User: The target is the HPt domain-containing protein from Duganella violaceicalia.

Target sequence: MQQSRAALLDLEELQDIYDDGALRVLLVQVRQHLTTDAASMHTEAASGAFADCTTTIHRLKSMLMFLSGERLRADFEDVEAALLNAPSAIATTLLRLQQQLDRFDAELAEALARLP

Starting minibinder: MSSLSEEIKRSLKKEIRKAFMEVFKVLLKIYEEVEEEEEEEEEEEEEKEEIEALKEILDEIFEIVPAVFYIFDELIDKID

Predicted starting complex, target first:
Amino acid sequence: MQQSRAALLDLEELQDIYDDGALRVLLVQVRQHLTTDAASMHTEAASGAFADCTTTIHRLKSMLMFLSGERLRADFEDVEAALLNAPSAIATTLLRLQQQLDRFDAELAEALARLP
Amino acid sequence: MSSLSEEIKRSLKKEIRKAFMEVFKVLLKIYEEVEEEEEEEEEEEEEKEEIEALKEILDEIFEIVPAVFYIFDELIDKID
Repeated sequence: MQQSRAALLDLEELQDIYDDGALRVLLVQVRQHLTTDAASMHTEAASGAFADCTTTIHRLKSMLMFLSGERLRADFEDVEAALLNAPSAIATTLLRLQQQLDRFDAELAEALARLP
Repeated sequence: MSSLSEEIKRSLKKEIRKAFMEVFKVLLKIYEEVEEEEEEEEEEEEEKEEIEALKEILDEIFEIVPAVFYIFDELIDKID
């Protein structure tokens, strides 16, 4: 029995919009940007570049909003609030976001494996 | 008619989502080009200022476009 949890990726809706070839290209592109921006947010926060980190967070949020609807919005808003109010202690909040991003990326990989 | 109305709403949401996804893909491509330009060795001070301005505009657009998309999506859902 596979676990039937609420998916973060709106795969069914995207399949209504894009054929399999176009969807494959999109999901690969998303994975690449997700990997790059997730690494950047940690590096930027660790180096104290909080304005850059905020920009990276906005980009990630924008990308995932179209793919996940509002399911990750609260996680991003927690990071945005922490960046504004207590940026020097943001590492824990970023780790929570990273856990959700890892889950989303696993869904992207699974979707790519199932596309014909 | 209510069955047809639901089909129309679903089709409208699909077309709007597709349009915004295509805009977003263009924005990502532009962002990548701006980052590649920023990393090039022969940047003059004036070029660095233009790149920074472009990045600020792109950041504002990345915030605004998804917000507008959700406004459309919410309004369509409220129609019964």

Advisor: All structures and binding outcomes discussed here are computed predictions, not measurements.

User: The first design makes K29Q and Y70E in the binder. Lys29 has no steady target contact, while Tyr70 rests against target Met65 and Glu70. What happens?

Advisor: Predicted binding is essentially unchanged, so the starting design remains the running best. The new Gln29 only grazes the target's Gln29. Binder Glu70 keeps the Met65 contact and forms a salt bridge with target Arg73, which may compensate for losing the ring.

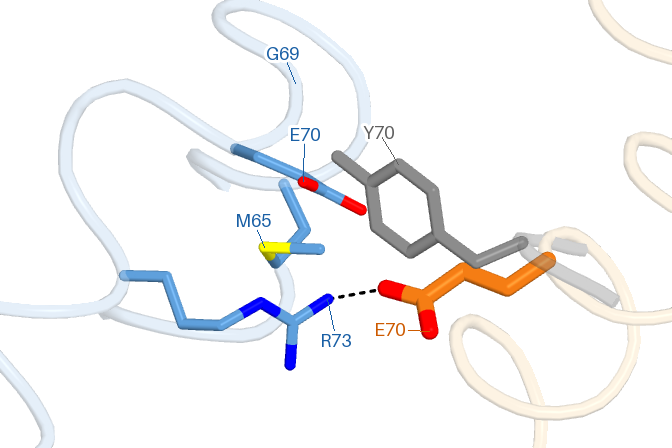
Y70E near target Met65, Glu70 and Arg73, with the old side chain gray, the new one orange and target residues blue. Only one of the repeated predictions is pictured each time, with dashes for its possible hydrogen bonds; some don't hold up in repeat predictions, and the text doesn't count them.

User: What about M21I with E32S? Binder Met21 lies against target Tyr18 and Phe66, and Glu32 hydrogen-bonds to target His33.

Advisor: This pair is predicted to stabilize the complex and becomes the running best. Ile21 keeps both aromatic neighbors and adds target Leu26, while binder Leu28 reaches target Arg59. Ser32 makes no steady contact. Branched isoleucine may fit this hydrophobic patch more snugly, though either substitution could be responsible.

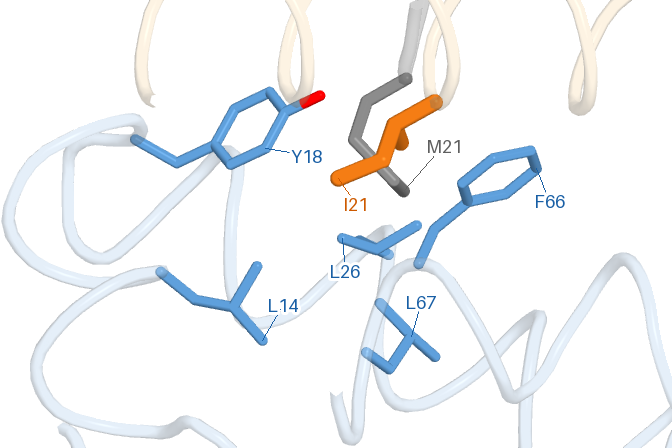
M21I among target Tyr18, Leu26 and Phe66.

User: Next come K14E and F24V. Binder Lys14 touches target Asp16 and Ile17, and Phe24 sits against target Ser62, Met63 and Phe66.

Advisor: The design is a far poorer predicted binder, and both are dropped. No reliable pose emerges, so explanations are tentative: glutamate could repel target Asp16, and valine may be too short to fill the ring's space.

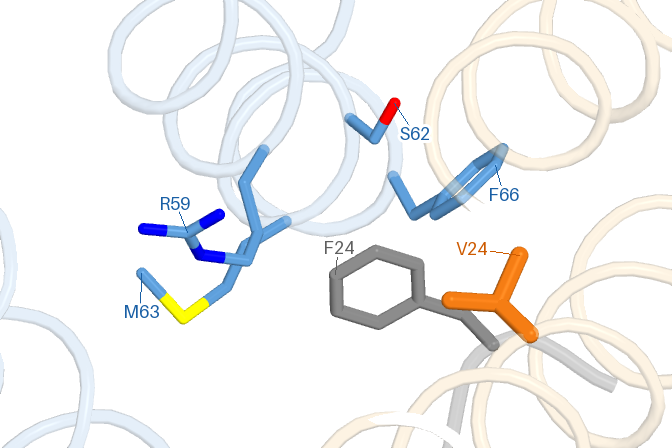
F24V laid onto the earlier design's pose, near target Ser62, Met63 and Phe66.

User: And K14F with E22L? Binder Lys14 again starts beside target Asp16 and Ile17, and Glu22 hydrogen-bonds to target Tyr18.

Advisor: Together they are predicted to destabilize the complex severely, and neither is kept. The binder cannot be placed with confidence. Phenylalanine offers no charge to complement target Asp16, and leucine cannot accept the tyrosine's hydrogen bond, so either loss might matter.

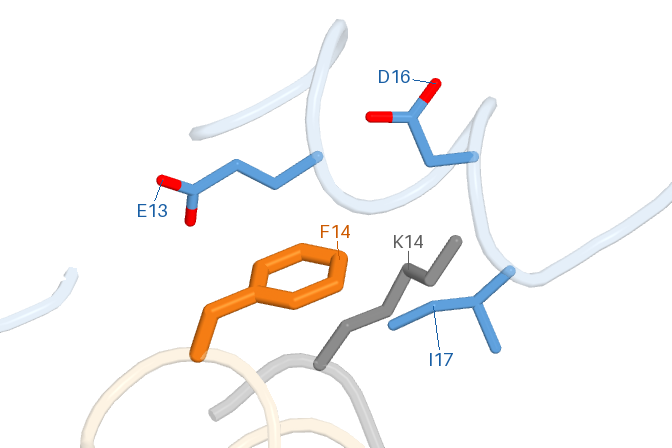
K14F near target Glu13, Asp16 and Ile17.

User: How do L28M and E33T fare? Binder Leu28 contacts target His33 and Arg59, while Glu33 has no regular partner.

Advisor: They give a better predicted binder, which takes over as the running best. Met28 retains only His33, and Thr33 stays off the target. Elsewhere, binder Lys14 gains a salt bridge to target Asp16, and Pro66 meets target Lys61. Flexible methionine may let the helices settle, but the substituted residues' own contacts don't explain the gain.

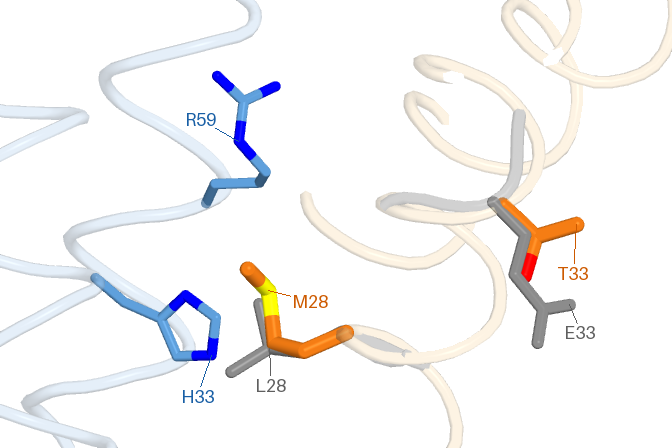
L28M and E33T, shown with target His33 and Arg59.

User: Now consider F24L and F62R. Binder Phe24 touches target Ser62, Met63 and Phe66. Phe62 lies against target His58 and Arg59, with a backbone hydrogen bond to target Ser62.

Advisor: A large destabilization is predicted, so the running best stands. The binder adopts a different pose, with Leu24 against target Leu26 and Phe66, and Arg62 making a backbone hydrogen bond with target His33. Placing a positive charge near target Arg59 may disfavor the original arrangement, although this pair cannot separate the two effects.

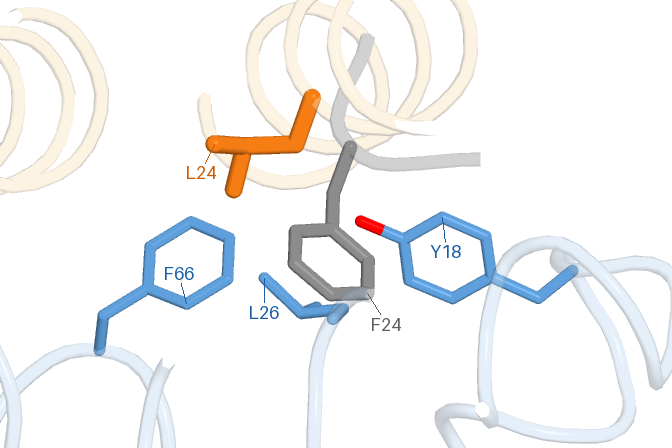
F24L near target Tyr18, Leu26 and Phe66, with the old binder laid onto the new pose.

User: What if F62R comes with K25Q? Binder Lys25 leans on target Leu26, and Phe62 has its contacts with target His58, Arg59 and Ser62.

Advisor: This too is a much poorer predicted binder and is set aside. There is no trustworthy pose to inspect. Suspicion falls on the recurring F62R, though shortening Lys25 could also cost some packing.

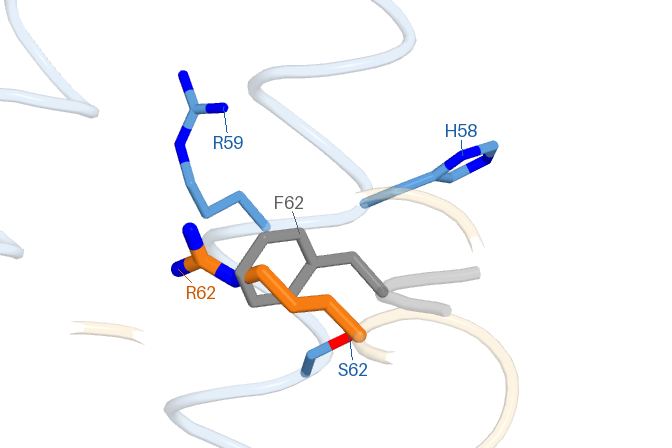
F62R beside target His58, Arg59 and Ser62.

User: And F62R with K29Q? Binder Phe62 starts from the same contacts, and Lys29 still has no steady ones.

Advisor: The complex is predicted to be strongly destabilized, and the pair is discarded. Gln29 stays clear of the target. Arg62 keeps the backbone bond but brings its charge close to target Arg59, while binder Pro66 loses target Lys61 and Met65. Since K29Q appeared earlier in a neutral design, F62R is the likely cause, probably through repulsion and the loss of aromatic packing.

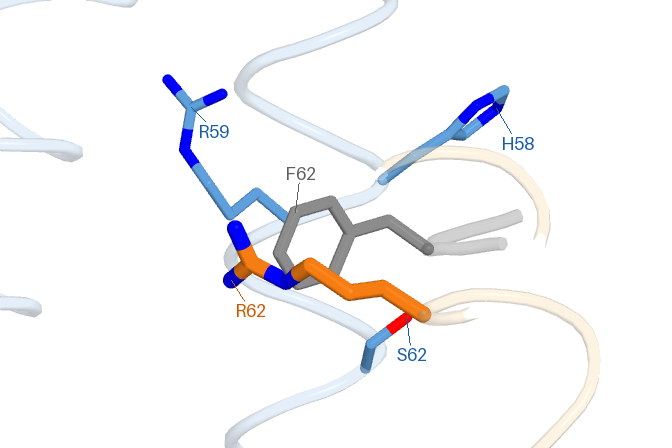
F62R with target His58, Arg59 and Ser62 around it.

User: What do F24Y and E63Y do? Binder Phe24 nestles against target Ser62, Met63 and Phe66, and Glu63 touches target His58.

Advisor: They make a poorer predicted binder and are not retained. The pose shifts: Tyr24 lies against target Leu26 and Phe66, Tyr63 hydrogen-bonds to target His33 and Asp37, and binder Lys14 loses target Asp16 and Ile17. The added hydroxyl may suit the largely nonpolar site at 24 badly, or the bulk at 63 may displace the binder.

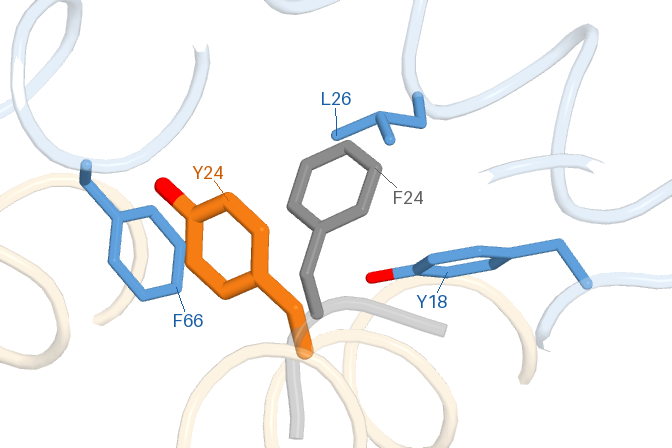
F24Y near target Tyr18, Leu26 and Phe66, with the old binder laid onto the new pose.

User: Then there are R17K and K25V. Binder Arg17 forms a salt bridge with target Asp10, touches Ile17 and hydrogen-bonds to the target's Phe66 backbone. Lys25 rests on target Leu26.

Advisor: These are predicted to destabilize the complex, so neither goes forward. Lys17 keeps the backbone bond but trades Asp10 for target Glu13. Val25 only brushes target Leu26 and Gln29, and binder Glu22 loses its hydrogen bond to target Tyr18. The longer originals may simply reach their partners better.

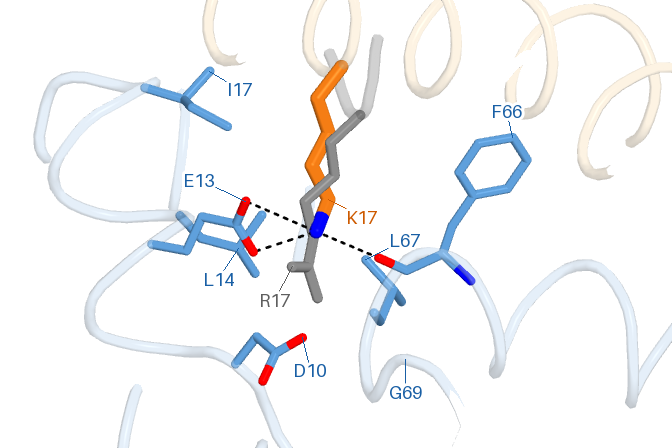
R17K among target Asp10, Glu13, Ile17 and Phe66.

User: How about I21V and Y70H? Binder Ile21 contacts target Tyr18, Leu26 and Phe66. Tyr70 touches target Met65, Glu70 and Arg73 and hydrogen-bonds to the Gly69 backbone.

Advisor: Predicted stability hardly moves, and the running best is unchanged. Val21 loses target Phe66, His70 has just a hydrogen bond to target Glu70, and binder Lys14 loses its salt bridge. The contacts alone don't explain why these losses cost so little.

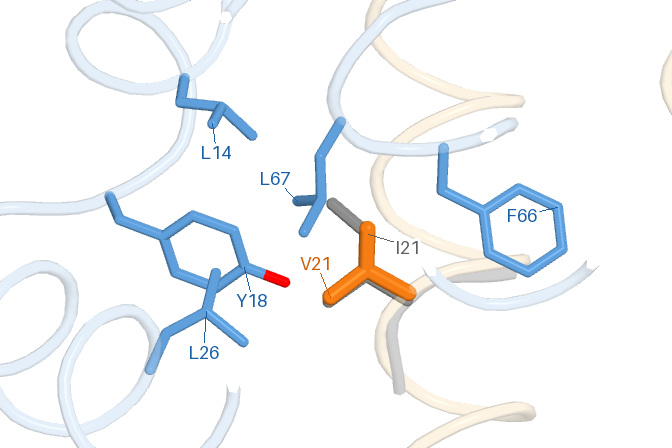
I21V beside target Tyr18, Leu26 and Phe66.

User: What comes of E15K with V65N? Binder Glu15 has no steady contact, and Val65 just skims target Ser62.

Advisor: The result is a better predicted binder and the new running best. Lys15 remains off the target, and Asn65 only grazes target Ser62 and Phe66. However, binder Ile21 gains target Leu67, and Phe62 now packs against target Ser62. The benefit may be indirect, through helix positioning or a less negative binder surface.

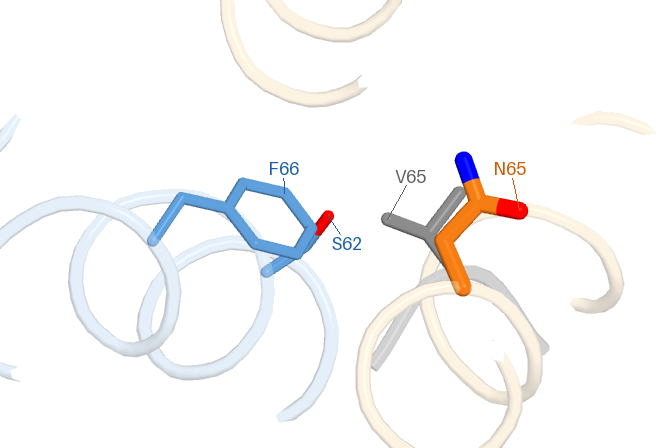
V65N near target Ser62 and Phe66.

User: Take P66A and Y70D. Binder Pro66 touches target Lys61, Ser62 and Met65, while Tyr70 contacts target Met65, Gly69, Glu70 and Arg73.

Advisor: The predictions show a sharply destabilized complex, and both are rejected. Ala66 retains only target Ser62. Asp70 touches target Met65 and pairs with Arg73, much as glutamate did in a neutral design. That points toward lost packing at binder position 66, though the shorter aspartate could contribute.

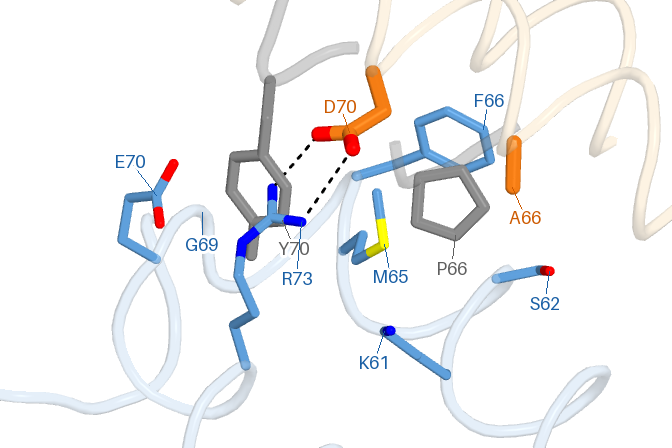
Y70D and P66A near target Lys61, Ser62, Met65 and Arg73.

User: What about R17L and D59N? Binder Arg17 pairs with target Asp10 and touches Ile17. Asp59 contacts target Thr55 and hydrogen-bonds to His58.

Advisor: This design is a far poorer predicted binder and goes no further. Its pose is too uncertain to read. Leucine cannot make the salt bridge, and asparagine removes a negative charge near target His58 and Arg59, so both are plausible culprits.

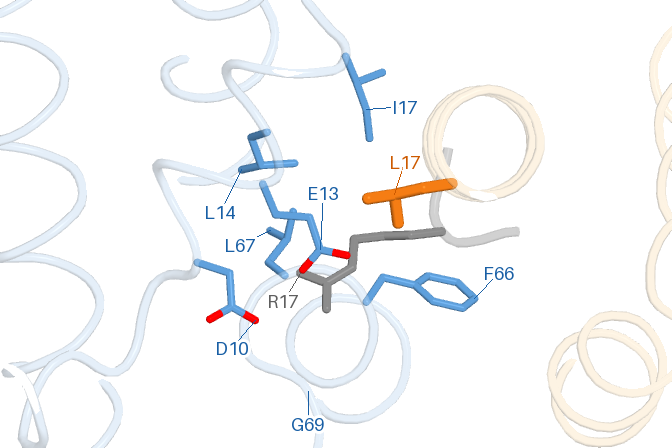
R17L near target Asp10, Glu13, Ile17 and Phe66.

User: And I21M with D59L? Binder Ile21 sits among target Tyr18, Leu26, Phe66 and Leu67, and Asp59 lies against target Thr55 and His58.

Advisor: Major destabilization is predicted, leaving the running best in place. Again no dependable pose appears. Methionine was accommodated at 21 in the starting design, so replacing the polar Asp59 with leucine seems the larger problem, although undoing M21I may add to it.

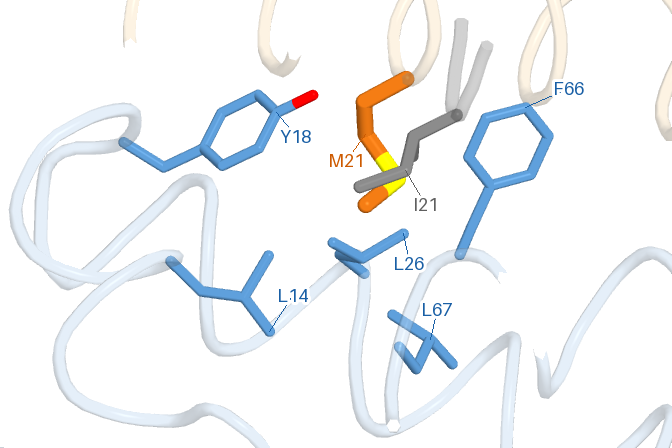
I21M among target Tyr18, Leu26, Phe66 and Leu67.

User: How does R17K do alongside P66K? Binder Arg17 contacts target Asp10 and Ile17, and Pro66 touches target Lys61, Ser62 and Met65.

Advisor: The combination is a poorer predicted binder and is not adopted. Lys17 forms salt bridges with both target Asp10 and Glu13, but Lys66 loses target Met65 and approaches the like-charged Lys61. That repulsion is a plausible cause, though both designs containing R17K have now fallen short.

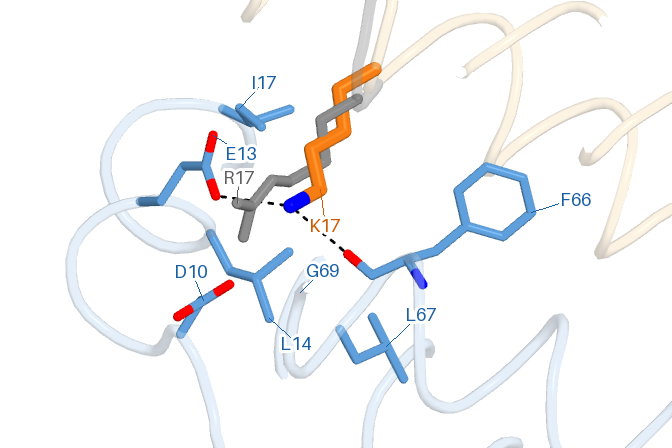
R17K with target Asp10, Glu13, Ile17 and Phe66.

User: What happens with K14N and E63T? Binder Lys14 lies along target Asp16 and Ile17, and Glu63 touches target His58.

Advisor: They are predicted to destabilize the complex and are left out. Thr63 keeps His58 and hydrogen-bonds to it, but Asn14 reaches only target Ile17, and binder Phe24 loses target Phe66. Every design replacing Lys14 has fared worse, suggesting that its length and charge help, though it was never changed alone.

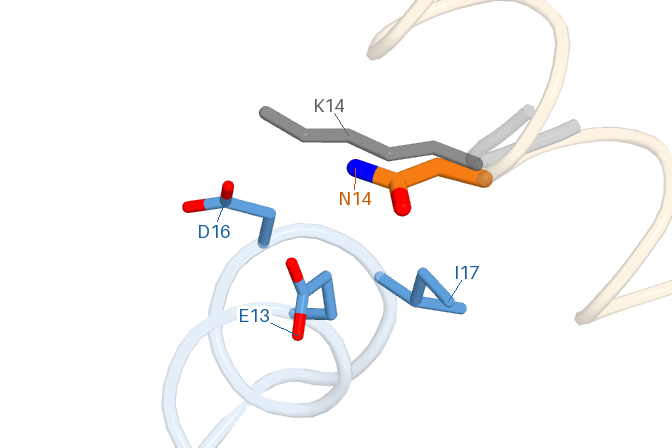
K14N near target Glu13, Asp16 and Ile17.

User: What about F24L with P66L? Binder Phe24 contacts target Ser62, Met63 and Phe66, while Pro66 meets target Lys61, Ser62 and Met65.

Advisor: This pair is predicted to stabilize the complex, making it the running best. Leu24 holds target Met63 and Phe66. Leu66 keeps proline's partners and adds target Phe66, while binder Met28 gains target Gln29 and Val30. Leucine at 66 offers more hydrophobic surface and suits a helix better than proline, which may explain the gain, though the credit cannot be divided. The earlier setback with F24L now looks more attributable to F62R.

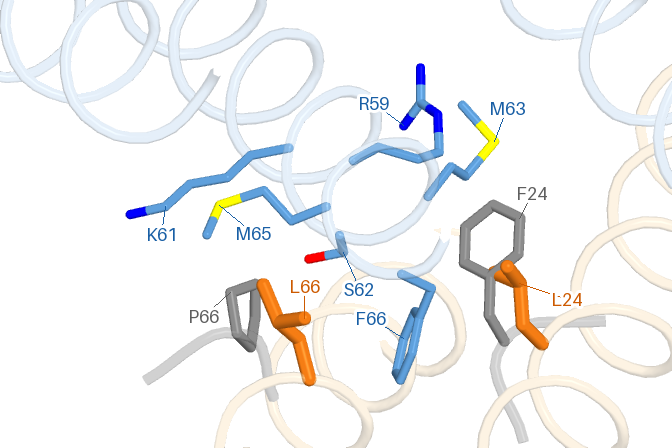
P66L and F24L against target Lys61, Ser62, Met63, Met65 and Phe66.

User: And L24S with F69M? Binder Leu24 touches target Met63 and Phe66, and Phe69 also rests on target Phe66.

Advisor: These yield a much poorer predicted binder, so neither is carried forward. The binder has no convincing placement. Small, polar serine and the loss of a ring at 69 probably leave target Phe66 poorly covered.

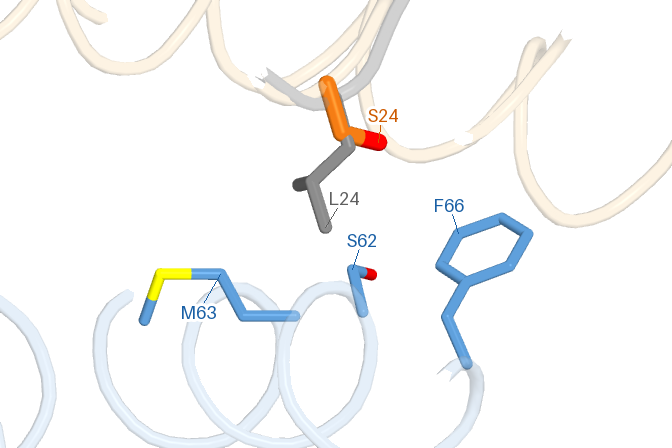
L24S laid onto the earlier design's pose, near target Ser62, Met63 and Phe66.

User: Which design is best overall?

Advisor: The one combining E15K, M21I, F24L, L28M, E32S, E33T, V65N and P66L. It is a far better predicted binder than the starting design, with a confidently modelled interface.

Its sequence is: MSSLSEEIKRSLKKKIRKAFIEVLKVLMKIYSTVEEEEEEEEEEEEEKEEIEALKEILDEIFEINLAVFYIFDELIDKID

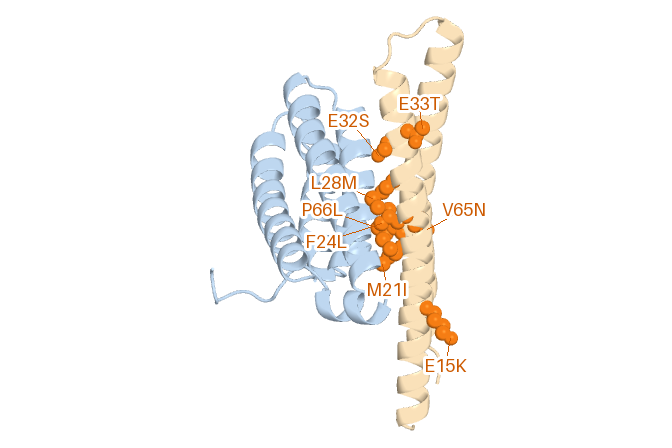
The whole final complex, with the target pale blue, the binder pale orange and side chains that differ from the start as orange spheres.

User: What does this target want from a binder?

Advisor: The predictions favor hydrophobic packing around target Phe66, supplied by binder Phe20, Ile21, Leu24, Leu66 and Phe69, with Met28 extending it toward target Val30 and His33. Position 24 appears to need a sizable nonpolar side chain such as leucine or phenylalanine. Binder Phe62 adds an aromatic ring against target Arg59 and Met63.

Around that core, they favor complementary polar residues: binder Lys14 and Arg17 for target Asp16 and Asp10, Glu22 for target Tyr18, and Asp59 and Glu63 for target Arg59 and His58. Binder position 70 seems more forgiving.

Substitutions always came in pairs, so these individual preferences are inferences. The predictions argue against small side chains at binder positions 24 and 66, against removing the charges at 14, 17 and 59, and against positive charges facing target Lys61 or, most consistently, Arg59.